Mutating a nanobody against a Streptomyces AbfB domain

The surface this nanobody covers is made of strands and neighbouring loops, drawn largely from the two ends of the target's chain. It offers greasy side chains, exposed backbone and a positively charged arginine. The target is an AbfB domain-containing protein from Streptomyces sp. NRRL S-350, and the sequence here may be just one domain of it. Every structure and every effect on binding described below is predicted by computer, not measured.

The target sequence: SPAGDKADATWIVRTGLADSSCLSFESANKPGQFLHHSAFELYLNADNGGGTFAQDATFCPTPGNSGQGSSFRSANYPTKYLRHYAYTAYIASNGGSNSWDSATSWAADTSWLVAQPWS

The starting nanobody: QVQLQESGGGLVQAGGSLRLSCAASERLSRDHLMGWFRQGPGKEREFAAAIARLLRETYYADSVKGRFTISRDNDKNTVYLQMNSLKPDDTAVYYCAASDEYIFGLYSEESAYKYWGQGTQVTVSS

In silico complex, binder last:
Amino acid sequence: SPAGDKADATWIVRTGLADSSCLSFESANKPGQFLHHSAFELYLNADNGGGTFAQDATFCPTPGNSGQGSSFRSANYPTKYLRHYAYTAYIASNGGSNSWDSATSWAADTSWLVAQPWS
Amino acid sequence: QVQLQESGGGLVQAGGSLRLSCAASERLSRDHLMGWFRQGPGKEREFAAAIARLLRETYYADSVKGRFTISRDNDKNTVYLQMNSLKPDDTAVYYCAASDEYIFGLYSEESAYKYWGQGTQVTVSS
């Protein structure tokens, strides 16, 4: 299902599946399932052990693009960040060709604060 | 099983500084969340500070922001709490805590931490 339906999930921060200096996010509600992108949309699926899945599920923390909180850069698409946009979640660049790449509010949408639920 | 040992507590005058250390019996590189809690006289134990290793984020209770700094030295298996501008209200037993997993956003709850030290007393006199 779309990542928006998964935004209410509780996430366990894990060592990145493709890069031990980065993170992967495991669903506490569905153990063994990880947040990953596909065609720049986010999904929740089980780790299949493959290199592509591992890369799609690895996100590298950076200081929040807004100057607050944290942003999470895609390991295999390093210009794209986890973004809450239009009630769902994507990996998005600032000003790319997809509708969710809109520069409007991009810095805030890619900056994740502890006090905000993932949704 | 991880065992945690705090050190560096003691008596200090108001306005002074102390640095607490928390040494682990095993490599801290597996611990995703480390924190400090404190229990003042007649009070419940409360959150003071935490560090999330993988996110490289630090968190602080409002009462200590700007005065306390948590840091981590993975090579020495040690977490530090630098406490500056100490006040009598900072008098407490300070506990180091750790967990091998971090549920995003859950850093201020005692239930987020699996391992606890015995505590070290900090007394701030006026």

Residues are numbered sequentially along each chain, not by an antibody scheme. Each mutant is compared with the parent, meaning the best design so far, and its mutations carry forward only if it becomes the new parent. All mutations are in the nanobody, whose binding loops are CDR1, CDR2 and CDR3.

Tyr59Ser changes a CDR2 residue whose ring rests against the target's Val114. Predicted affinity is lower. The mutant cannot be placed reliably on the target, so its contacts are unknown, but serine is probably too small and polar to cover the valine.

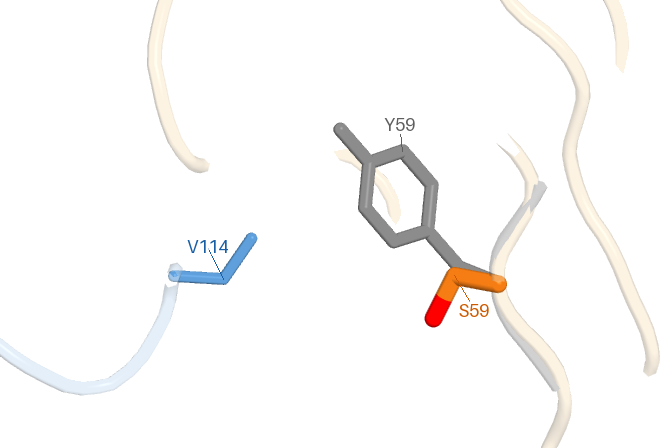
Tyr59Ser laid onto the parent's pose near Val114, with the old side chain gray, the new one orange and target residues blue. These views use one predicted model apiece and draw its polar contacts as dashes; a bond that most other predictions lack is treated as absent in the text.

Phe104Gly removes a CDR3 ring that lies against the target's Val13 and Phe72, at a position whose backbone hydrogen-bonds to that of target Trp11. This is predicted to diminish binding greatly. No dependable pose emerges. Glycine likely leaves a hydrophobic hollow empty and loosens the backbone that pairs with the target.

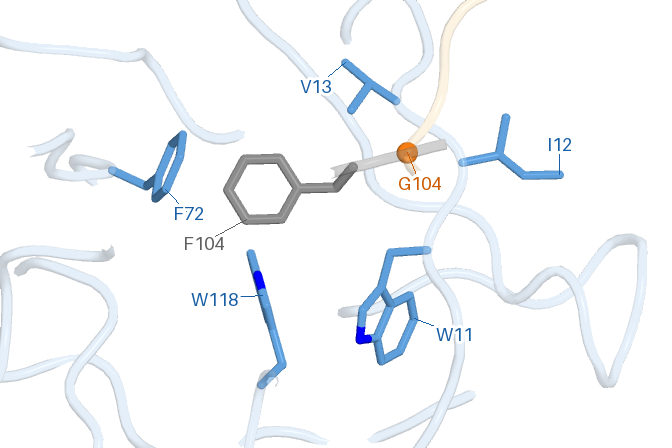
Phe104Gly laid onto the parent's pose, with target Trp11, Val13 and Phe72.

Phe104Leu replaces the same ring, the one touching Val13 and Phe72, with a branched aliphatic side chain. Predicted binding is improved, and this mutant becomes the parent. Leucine keeps the backbone bond and the Val13 contact, trading Phe72 for the target's Trp11 and Val114, while the nanobody's Leu54 slips off target Arg14. The hollow seems to suit a compact greasy group better than a flat ring.

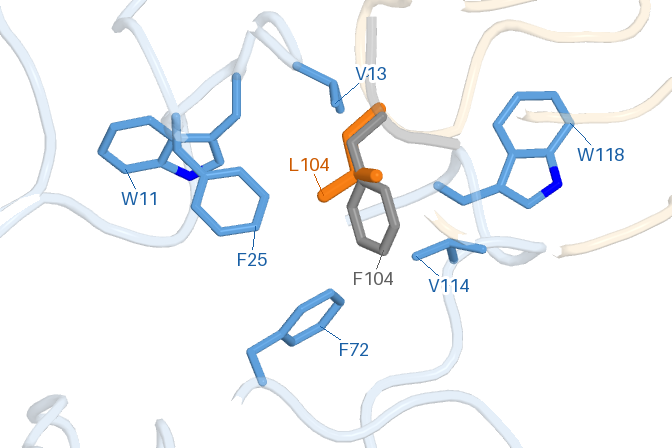
Phe104Leu among target Trp11, Val13, Phe72 and Val114.

Glu101Arg reverses the charge of a CDR3 residue that leans on the target's Ile12 and forms a salt bridge with its Arg14. Predicted affinity falls. The new arginine still touches Ile12 but puts a positive charge beside Arg14, and repulsion is the likely cost. A new salt bridge from the nanobody's Asp31 to Arg14 apparently does not make up for it.

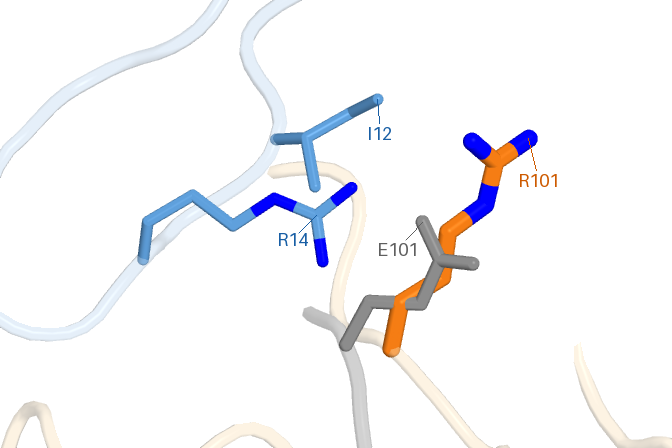
Glu101Arg beside target Ile12 and Arg14.

Leu54Glu puts an acid in CDR2 where leucine sits against the target's Thr15 and Leu23. Predicted binding is sharply reduced, and the model finds no convincing placement. Although Arg14 is nearby, this spot probably needs a nonpolar side chain, since burying a carboxylate against leucine means stripping away its water for little return.

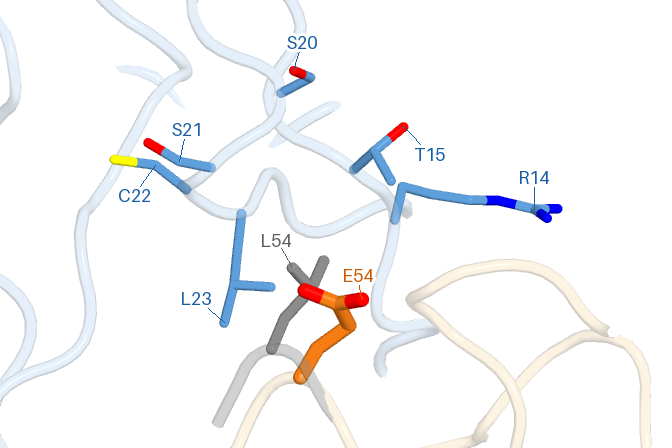
Leu54Glu near target Arg14, Thr15 and Leu23.

Tyr59Phe + Leu104Ile alters two residues that touch the target's Val114, with Leu104 also contacting Trp11 and Val13. The pair is predicted to boost binding, and both mutations pass into the parent. Phe59 now reaches target Ala115 as well, and Ile104 adds Phe25 and Trp118 while keeping its backbone bond. The nanobody's Leu54 and Leu55 gain contacts, though its Tyr102 side chain leaves Val13. Fuller hydrophobic packing is a plausible explanation, but the credit cannot be divided between the mutations.

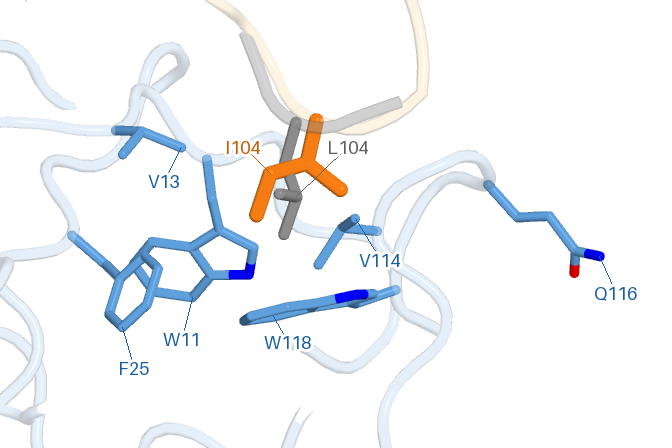
Leu104Ile among target Trp11, Val13, Phe25, Val114 and Trp118.

Leu55Gly + Ile103Pro changes a CDR2 leucine that covers the target's Val13, Phe72 and Val114, and a CDR3 isoleucine that only grazes Thr10, Trp11 and Ile12. Predicted affinity is much lower, with no trustworthy pose. Either mutation could be responsible: glycine gives up the leucine's greasy surface, and proline may distort the stretch of CDR3 that pairs with the target's strand.

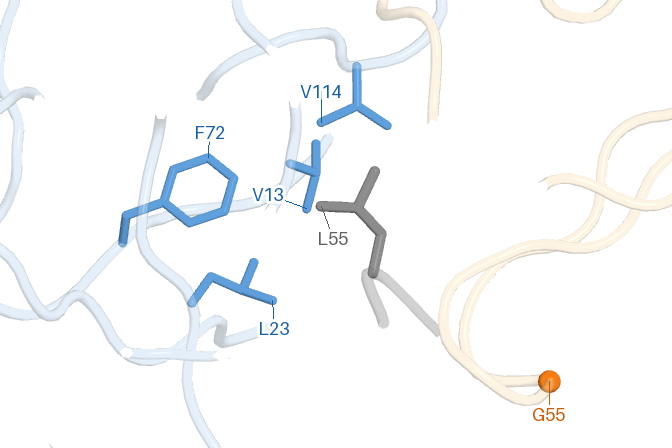
Leu55Gly laid onto the parent's pose, with target Val13, Leu23, Phe72 and Val114.

Glu57His + Gly105Val takes in two neighbours of the target's Val114. Glu57 in CDR2 touches it and hydrogen-bonds to target Ser70, while Gly105 in CDR3 bonds to it backbone to backbone. Together they are predicted to diminish binding severely, and the complex is too uncertain to read. Valine may crowd the close backbone approach, although the change at 57 could also contribute.

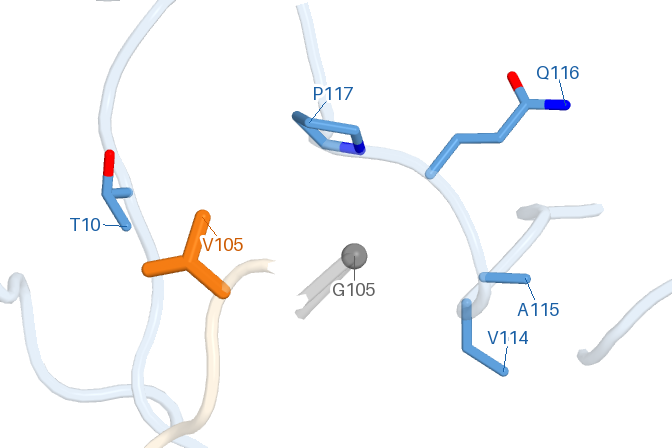
Gly105Val laid onto the parent's pose, beside target Thr10 and Val114 to Pro117.

Asp31Glu lengthens a CDR1 acid that hydrogen-bonds to the target's Thr15. Predicted affinity is higher, making this the new parent. Glutamate lies along target Arg14, forms a salt bridge with it, and bonds to both the side chain and backbone of Thr15. The extra methylene seems to provide the reach to serve both residues at once. Elsewhere, the nanobody's Leu55 loses touch with Phe72.

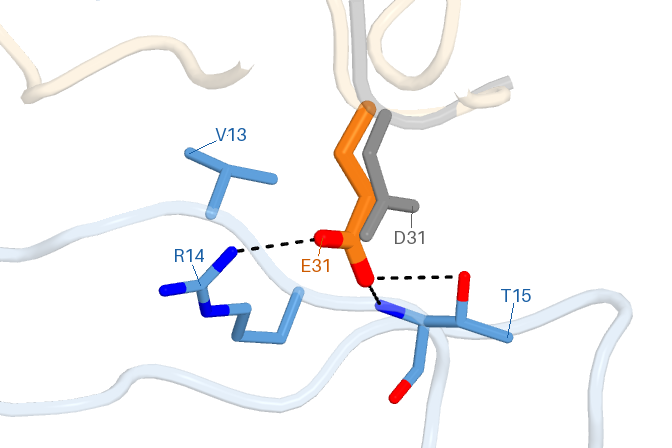
Asp31Glu with target Val13, Arg14 and Thr15.

Glu31Asn swaps that glutamate, with its links to Arg14 and Thr15, for a shorter, neutral amide. Predicted binding is reduced by a wide margin. Asparagine manages only a hydrogen bond to the backbone of target Val13. Taken with the aspartate result, this suggests that both length and negative charge matter here.

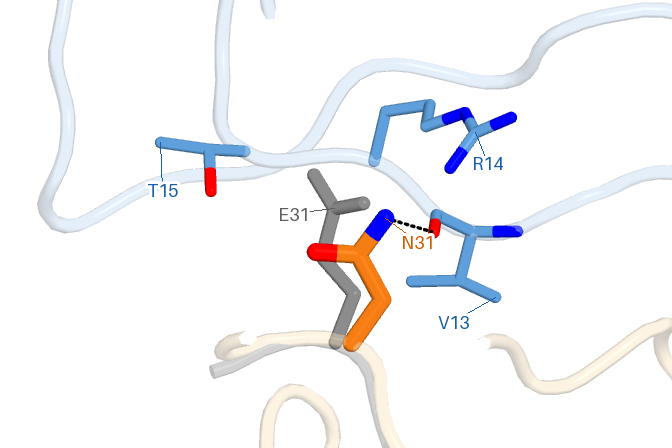
Glu31Asn with target Val13, Arg14 and Thr15.

Gly105Met adds a long, flexible side chain where the CDR3 backbone bonds to the target's Val114. Predicted affinity drops steeply, and the nanobody has no well-defined position. This time the change at 105 stands alone, which suggests that the site lacks room for a side chain or needs a backbone shape that glycine adopts most easily.

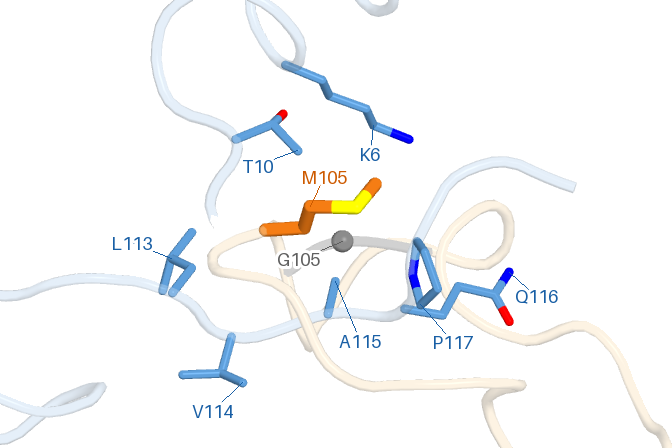
Gly105Met near target Thr10, Leu113, Val114 and Ala115.

Arg30Thr + Ile103Ser replaces a CDR1 arginine that hydrogen-bonds to the backbone of target Ser20, and the isoleucine that brushes Thr10, Trp11, Ile12 and Ala28. Predicted binding is greatly reduced. Thr30 makes no lasting contact, Ser103 only skims the surface, and the nanobody shifts, losing Glu31's salt bridge and Gly105's backbone bond. Arg30 may help hold the pose, but the serine cannot be ruled out as the cause.

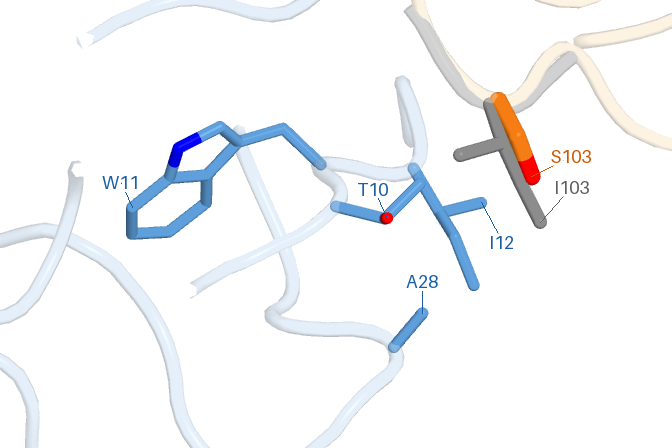
Ile103Ser near target Thr10, Trp11, Ile12 and Ala28.

Glu101Gly removes the CDR3 side chain that touches the target's Ile12 and pairs with its Arg14. The mutation is predicted to boost binding and is carried forward. Glycine hardly contacts either residue, but the backbone of the nanobody's Asp100 now hydrogen-bonds to Arg14, while Gly105's bond to Val114 drops out. The contacts do not fully explain the gain. With Glu31 already engaging Arg14, a second acid may be dispensable, and glycine may let the loop settle without the repulsion that arginine brought.

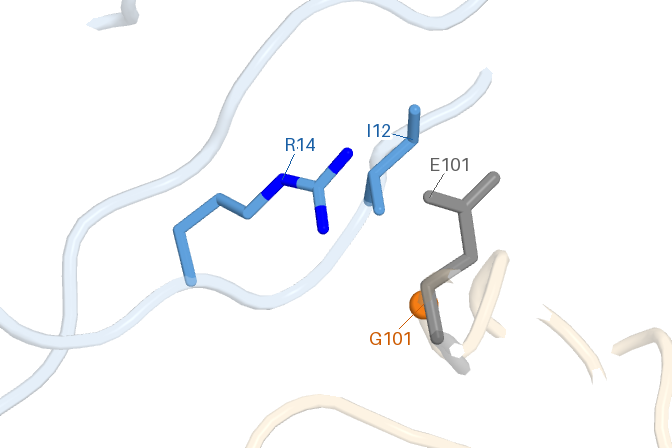
Glu101Gly beside target Ile12 and Arg14.

Leu33Val + Ile103Arg combines a CDR1 residue that has no stable target contact with the CDR3 isoleucine, now resting on target Thr10. Predicted affinity rises, and the parent takes both mutations. Val33 stays off the target, while Arg103 lies across Thr10 and Ile12. Nearby, the nanobody's Tyr102 gains contact with Val13 and Val114, and its Ile104 with Trp11. The long arginine may cover the strand better, or valine may adjust the loops from within; this mutant cannot tell them apart.

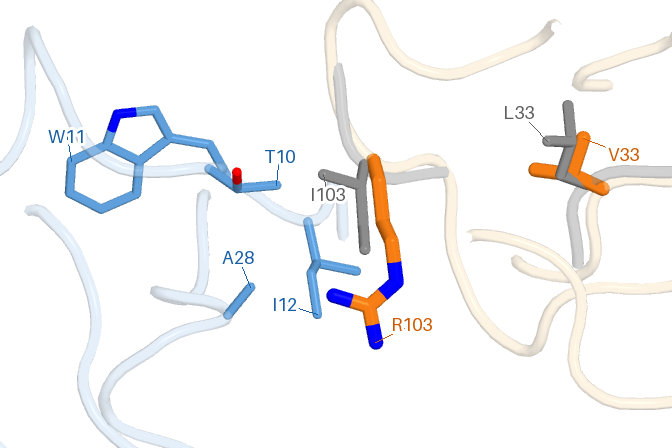
Ile103Arg + Leu33Val, with target Thr10, Trp11, Ile12 and Ala28.

Glu31Trp + Glu57Val exchanges two acids for hydrophobic residues. Glu31 engages the target's Arg14 and Thr15, and Glu57 touches its Val114. Predicted affinity is far lower, and no credible pose is found. Tryptophan cannot form the salt bridge, so harm at 31 would fit the asparagine result, though the valine's share is unknown.

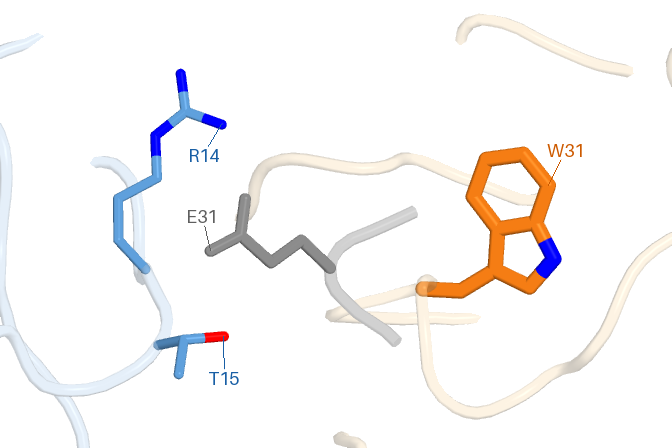
Glu31Trp near target Arg14 and Thr15.

Ile104Trp puts the largest side chain into the hollow where isoleucine meets the target's Trp11, Val13, Phe25, Val114 and Trp118. This is predicted to diminish binding. Tryptophan keeps the backbone bond, reaches Phe72, Trp112 and Pro117, and hydrogen-bonds to the backbone of Leu113 and Gln116, but it loses Val13. A wider set of contacts need not mean a better fit. As with phenylalanine, a rigid ring probably suits this space less well than a branched chain.

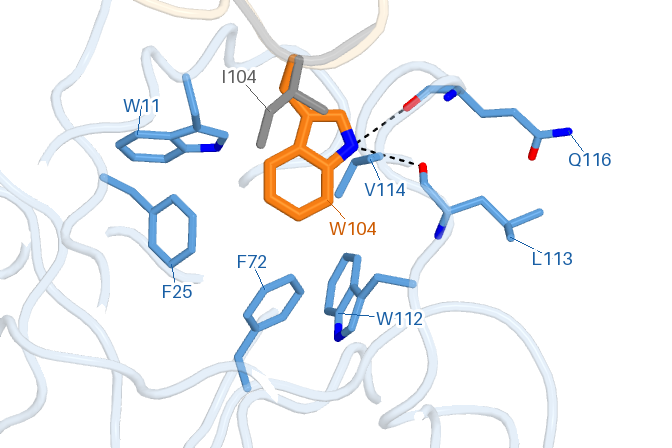
Ile104Trp among target Trp11, Phe25, Phe72, Trp112 and Val114.

Arg103Tyr places an aromatic ring where arginine stretches over the target's Thr10 and Ile12. Predicted binding is essentially unchanged, so the parent keeps arginine. Tyrosine covers the same residues and also reaches Ala28, which suggests that positive charge is not required here.

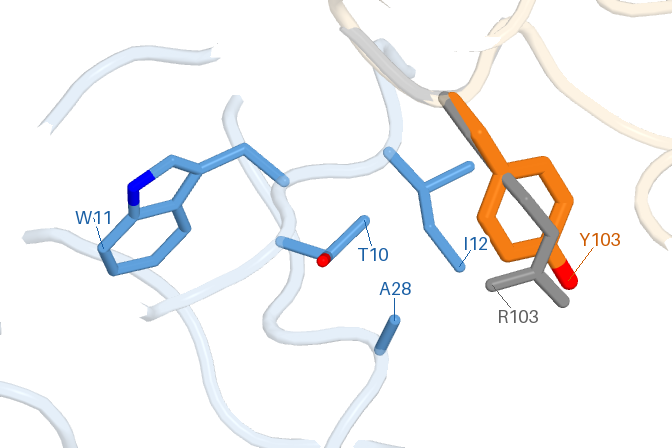
Arg103Tyr with target Thr10, Trp11, Ile12 and Ala28.

Gly105Trp introduces a bulky ring at the glycine whose backbone, in the current parent, again bonds to the target's Val114. Predicted binding is strongly reduced, and the placement is unreliable. As with methionine, the likely trouble is that a side chain disrupts the close fit between the backbones.

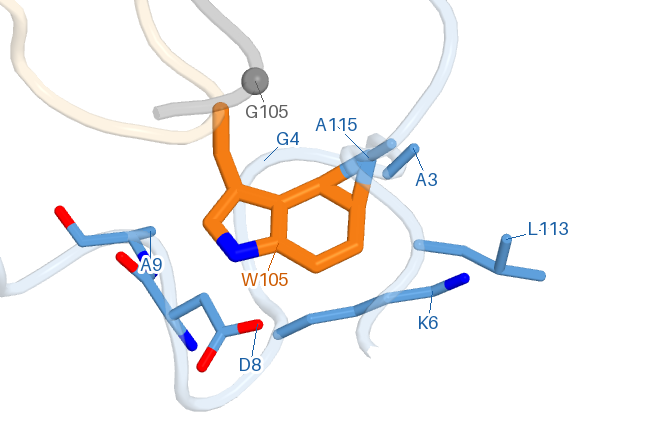
Gly105Trp near target Lys6, Ala9, Leu113 and Ala115.

The best design overall is the Leu33Val + Ile103Arg mutant, which differs from the start by Asp31Glu + Leu33Val + Tyr59Phe + Glu101Gly + Ile103Arg + Phe104Ile. Its predicted affinity is far higher than the starting nanobody's, and its interface is modelled with confidence.

Its sequence: QVQLQESGGGLVQAGGSLRLSCAASERLSREHVMGWFRQGPGKEREFAAAIARLLRETFYADSVKGRFTISRDNDKNTVYLQMNSLKPDDTAVYYCAASDGYRIGLYSEESAYKYWGQGTQVTVSS

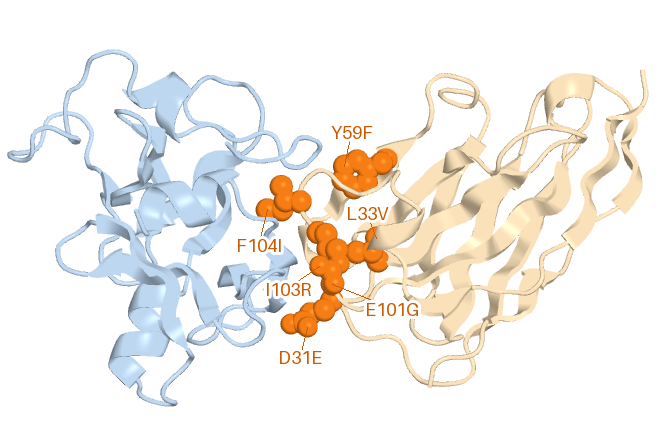
The whole final complex, with the target pale blue, the nanobody pale orange and side chains that differ from the start shown as orange spheres.

For this target, the predictions favor a CDR3 that pairs backbone to backbone with the surface: Tyr102 with the target's Val13, Ile104 with its Trp11, and Gly105 with its Val114. Position 104 does best with a medium, branched hydrophobic side chain, and 105 with glycine. Position 103 accepts arginine or tyrosine over target Thr10 and Ile12. In CDR2, the favored design keeps leucines at 54 and 55 over the patch around the target's Val13, Leu23 and Val114, and an aromatic ring at 59 near Val114 and Ala115.

On the polar side, the predictions favor glutamate at 31, long enough to reach both Arg14 and Thr15 of the target, and with that in place, glycine at 101. Arg30 and Glu57 are reasonable to keep, although each was only changed alongside another residue. The predictions argue against a positive charge at 101, an acid at 54, serine at 59, a neutral residue at 31, an emptied or overfilled hollow at 104, and added bulk at 105.